User: Which surface does this nanobody cover on its target, a Pseudomonas thioredoxin family protein or one domain of it?

Target sequence: MSMISLHNPFTLKSLLERYEHHRPSLLLIRSESCPPCVELHPQLETLAGQWPRVDFYEFNVDTCADPQQDFELTQLFQWWGVKYLPSQIFLATGLTPDIISTRRLDVIERKLHALSRPAADLTPPGIQPR

Starting nanobody: QVQLVESGGGLVQAGGSLRLSCAASGSTSSFVSMGWYRQAPGKQRELVATINYTGGPKYADSVKGRFTISRDNAKNTVYLQMNSLKPEDTAVYYCRHSETEGGIYSSYWGQGTQVTVSS

Reply: It covers the target's stretch from Ser31 to Pro35, an acidic patch containing Asp62, Asp66 and Asp70, and a loop bearing Tyr84 and Leu85. Numbering is sequential along each chain, without an antibody scheme. All structures and binding outcomes here are model predictions, not assay measurements. Each trial edits the parent sequence, the best design so far.

User: The binder's Ser33, in CDR1, rests against the target's own Ser33. What does Ser33Gly do?

Reply: It is predicted to be strongly deleterious and is dropped. The model cannot place the binder reliably, perhaps because a side chain here helps seat CDR1.

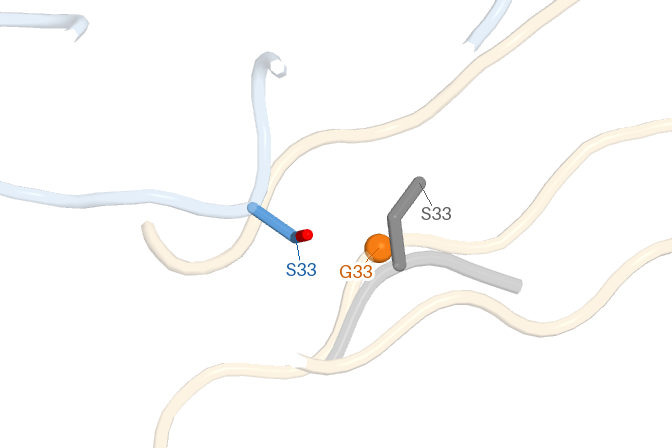
Ser33Gly beside target Ser33, with the old side chain gray, the new one orange and target residues blue. Only one of the repeated predictions is pictured each time, with dashes for its possible hydrogen bonds; some don't hold up in repeat predictions, and the text doesn't count them.

User: Arg96 in CDR3 forms salt bridges with target Asp62 and Asp70. How does Arg96Lys fare?

Reply: It ranks higher and joins the parent sequence. Lysine keeps the Asp70 bridge and hydrogen-bonds to the target backbone at Asp62 and Cys64, though binder Ser98 loses its bond to Asp62. A compact charged tip may fit these oxygens better than arginine's broad one.

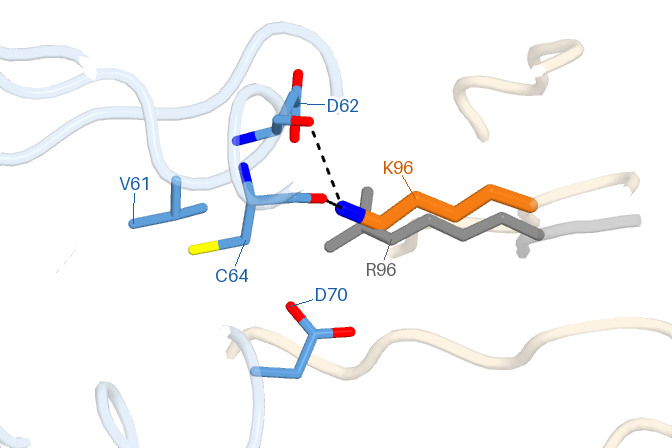
Arg96Lys with target Val61, Asp62, Cys64 and Asp70.

User: What about Phe31Thr, where the CDR1 ring lies against target Pro35?

Reply: The edit is predicted to be neutral, so phenylalanine stays. Threonine still meets Pro35 and adds a hydrogen bond to target Ser33's backbone, suggesting the ring is dispensable.

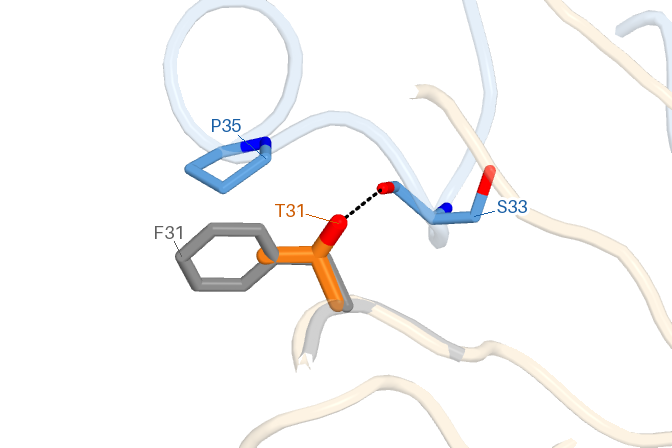
Phe31Thr with target Ser33 and Pro35.

User: Gly103 in CDR3 makes a backbone-to-backbone hydrogen bond with target Leu85. What happens with Gly103Lys?

Reply: This variant is predicted to bind far more weakly and is discarded. Lysine finds no lasting partner, and the Leu85 bond disappears. Binder Ile104 gains contact with target Phe77, Val82 and Lys83, while binder Lys96, Thr100 and Tyr105 each lose an interaction. The loop may need glycine's backbone freedom.

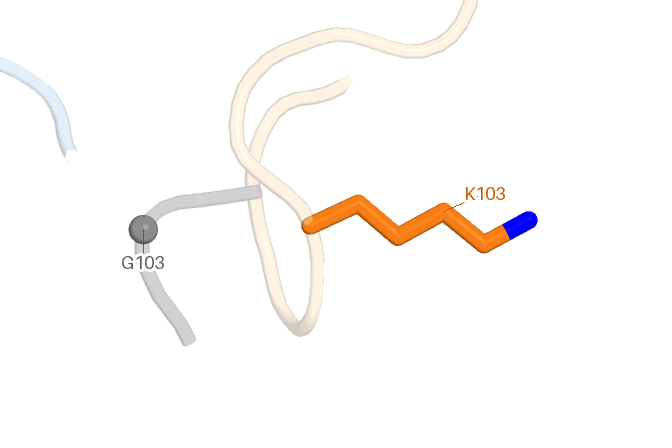
Gly103Lys, with the old binder overlaid on the new pose.

User: Thr100 in CDR3 hydrogen-bonds to target Ser33 through both backbone and side chain, and touches Cys34. And Thr100Leu?

Reply: It underperforms in silico, so threonine remains. The binder shifts, and leucine lies against target Phe77, Lys83, Tyr84 and Leu85. Binder Ser33 and Tyr53 lose touch with target Ser33. The new, largely hydrophobic contacts apparently cannot replace the polar anchor.

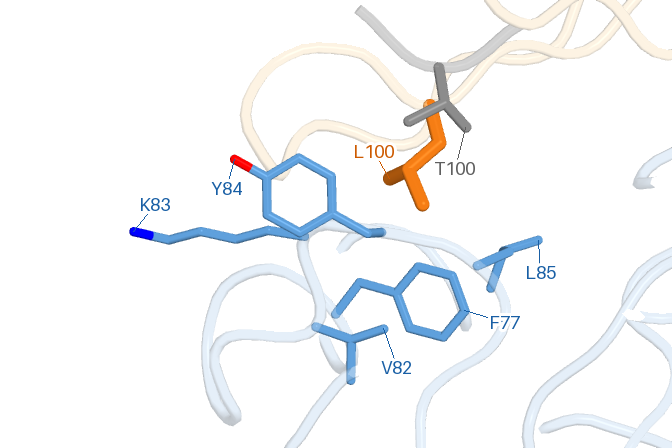
Thr100Leu with target Phe77, Val82, Lys83, Tyr84 and Leu85, the old binder overlaid on the new pose.

User: Back at Phe31, which leans on target Pro35, what does Phe31Ile give?

Reply: A lower rank, and the edit is left out. Isoleucine touches target Ser33 as well as Pro35, while binder Lys96 loses its bond to the Asp62 backbone. These small differences do not clearly explain the drop.

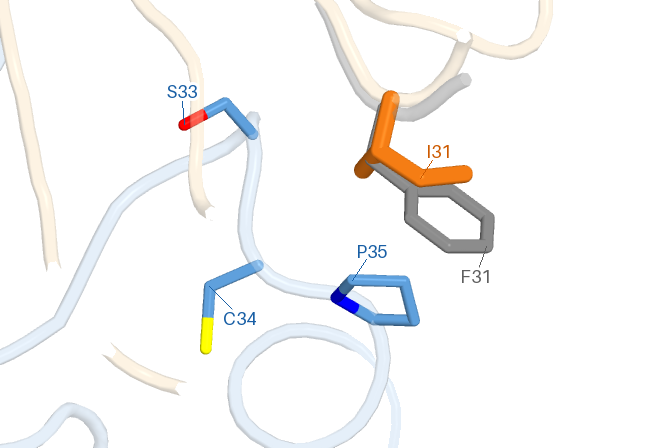
Phe31Ile with target Ser33, Cys34 and Pro35.

User: Val32 in CDR1 only grazes target Ser33. Does Val32Ser matter?

Reply: It is predicted to be beneficial and enters the parent sequence alongside Arg96Lys. Serine has the same faint contact, so the interface offers no explanation. A small polar residue might suit the loop's shape or exposure.

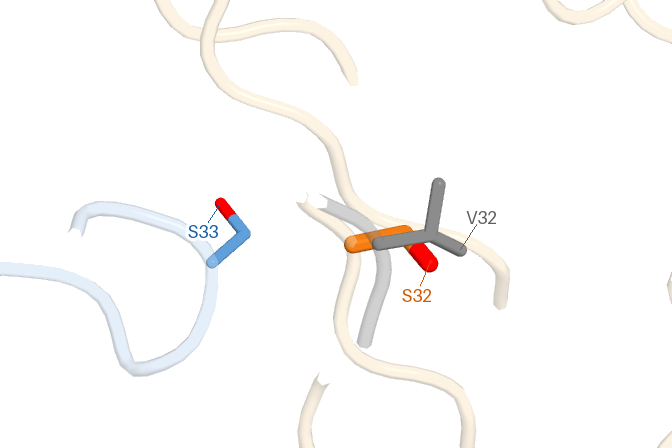
Val32Ser beside target Ser33.

User: Tyr105 in CDR3 sits against target Ser31, Val61 and Leu85 and hydrogen-bonds to Asp62. How does Tyr105Thr compare?

Reply: It ranks about level, and tyrosine is retained. Threonine merely brushes target Ser31, Ser33, Val61 and Leu85. Binder Ser98 regains its Asp62 bond, Thr100 rearranges its bonding to target Ser33, and Ser107 loses its bond to Asp70. Neighbors may partly compensate for the missing ring.

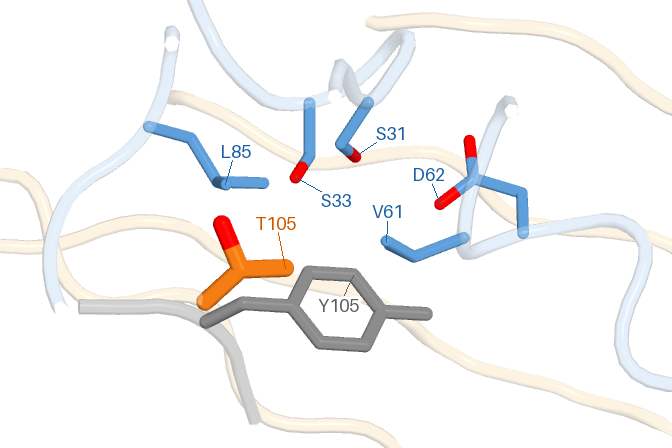
Tyr105Thr with target Ser31, Ser33, Val61, Asp62 and Leu85.

User: Gly102 in CDR3 has only marginal contact with target Tyr84. What comes of Gly102Ser?

Reply: Predicted binding is essentially unchanged, and the edit is not adopted. Serine also just skims Tyr84, so this position probably has room for a small side chain but little use for it.

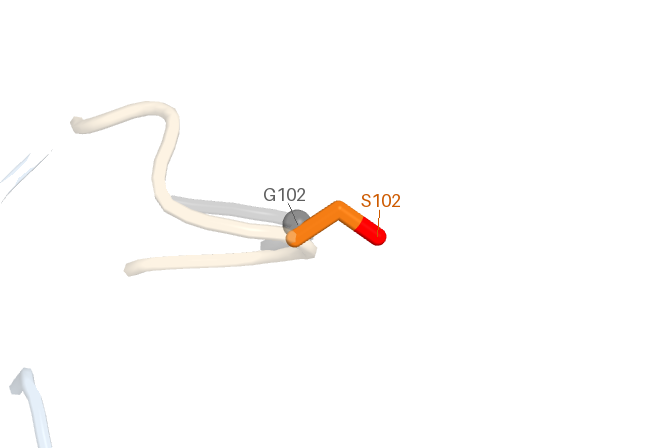
Close-up of Gly102Ser on the binder.

User: And Gly103Glu, at the glycine whose backbone pairs with target Leu85?

Reply: It ranks far lower, so glycine stays. Glutamate keeps the Leu85 bond, touches target Tyr84 and forms a salt bridge with the target's Arg103, none of which accounts for the loss. Since both charges do badly, the loop may be strained by a long side chain here.

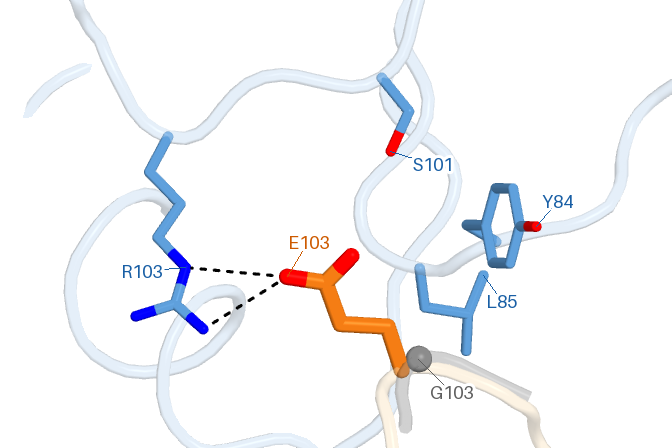
Gly103Glu with target Tyr84, Leu85, Ser101 and Arg103.

User: Thr100 bonds to target Ser33 and touches Cys34. What does Thr100Ser change?

Reply: The variant underperforms by a wide margin in silico and is set aside. Serine still bonds to Ser33 and touches Cys34, so the contacts reveal little. With leucine also disfavored, the site plausibly needs both threonine's hydroxyl and its compact branch, which could steady the loop.

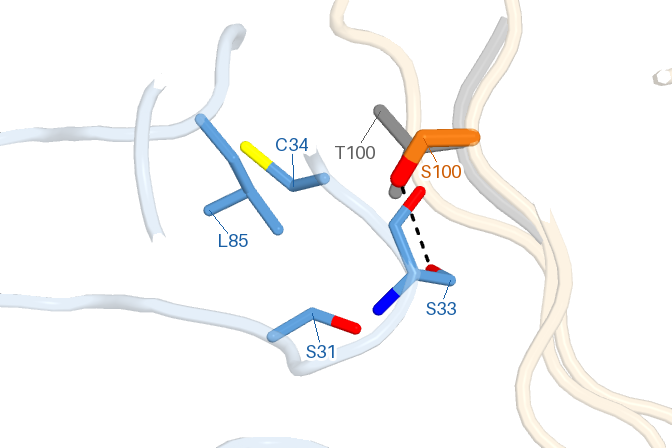
Thr100Ser with target Ser31, Ser33, Cys34 and Leu85.

User: Binder Ser33 now touches target Glu32 and Ser33. What about Ser33Asn?

Reply: This design is predicted to bind more tightly and becomes the parent sequence. Asparagine keeps both contacts and hydrogen-bonds to target Asp62. Binder Ser98 also bonds to Asp62, while Lys96 lets go of that residue's backbone. The longer amide likely reaches an acidic partner that serine and glycine cannot.

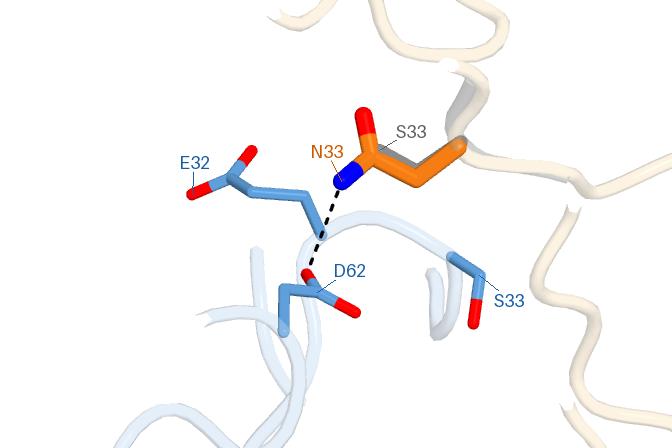
Ser33Asn with target Glu32, Ser33 and Asp62.

User: Lys58 in CDR2 forms a salt bridge with target Glu32 and lies near the positive Arg30. How does Lys58Asn do?

Reply: Its rank hardly moves, and lysine is kept. Asparagine makes no persistent contact with the target, so losing the attraction and the repulsion together may roughly cancel.

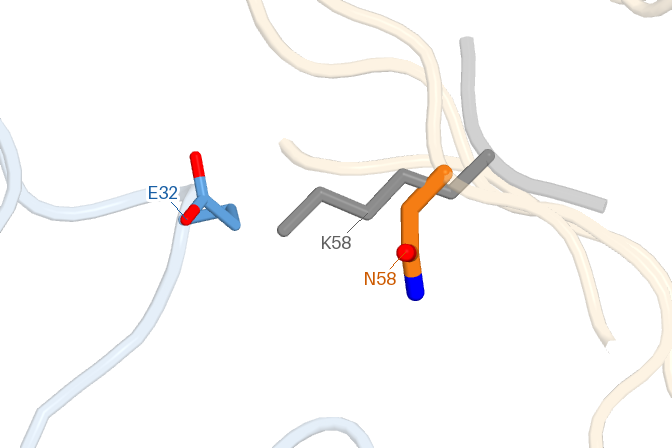
Lys58Asn with target Glu32.

User: With Val32Ser and Ser33Asn now present, Thr100 still bonds to target Ser33 and touches Cys34. What does Thr100Leu do in this setting?

Reply: It is predicted to be highly deleterious and is not carried forward. The binder shifts again, and leucine has no stable contact. Binder Asn33 and Asn52 lose interactions with target Glu32, and Arg45 leaves Asp66. This supports the idea that threonine helps hold the pose.

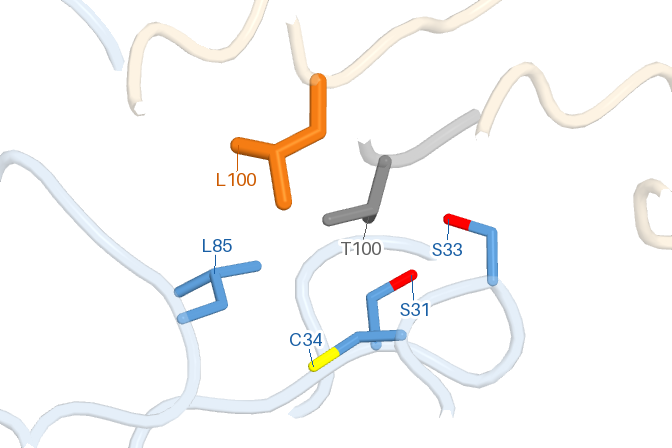
Thr100Leu with target Ser31, Ser33, Cys34 and Leu85.

User: Phe31 still rests on target Pro35. And Phe31Val?

Reply: It performs about equally in silico, leaving the parent sequence as it is. Valine keeps the Pro35 contact, while binder Tyr105 loses its bond to Asp62. A smaller side chain seems sufficient here, although isoleucine's result remains unexplained.

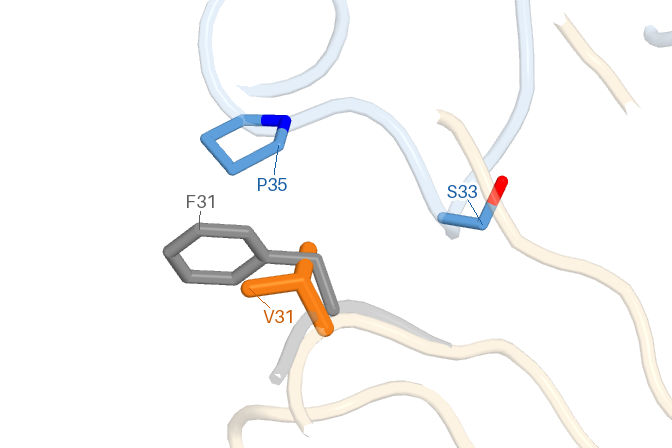
Phe31Val with target Ser33 and Pro35.

User: Which design ranks highest overall?

Reply: The one carrying Val32Ser, Ser33Asn and Arg96Lys. It ranks far above the start, and its interface is modelled with confidence.

Final nanobody: QVQLVESGGGLVQAGGSLRLSCAASGSTSSFSNMGWYRQAPGKQRELVATINYTGGPKYADSVKGRFTISRDNAKNTVYLQMNSLKPEDTAVYYCKHSETEGGIYSSYWGQGTQVTVSS

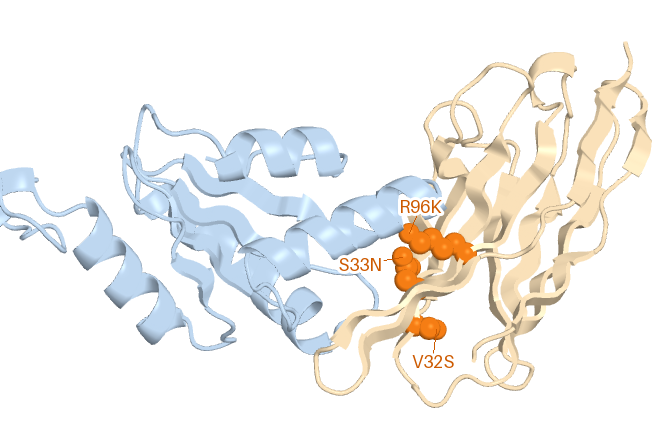
The final complex, with the target pale blue, the binder pale orange and the changed side chains as orange spheres.

User: What does this target want from a binder?

Reply: The predictions favor hydrogen-bond donors and a positive charge facing the acidic patch: binder Asn33 at target Asp62, and Lys96 at Asp70 and the Cys64 backbone. They also favor a small polar serine at binder position 32, threonine at 100 against target Ser33 and Cys34, and glycine at 103 pairing with Leu85's backbone.

Binder Tyr37, Arg45 and Trp109 cover the target's Ala65 region, Asn52 and Tyr53 meet Glu32 and Pro35 respectively, and Ile104 lies against Tyr84, though none is tested by an edit. Binder positions 58, 102 and 105 tolerate the substitutions tried, and 31 accepts threonine or valine.

The predictions argue against glycine at binder position 33, isoleucine at 31, leucine or serine at 100, and long charged side chains at 103, even one that gains a salt bridge.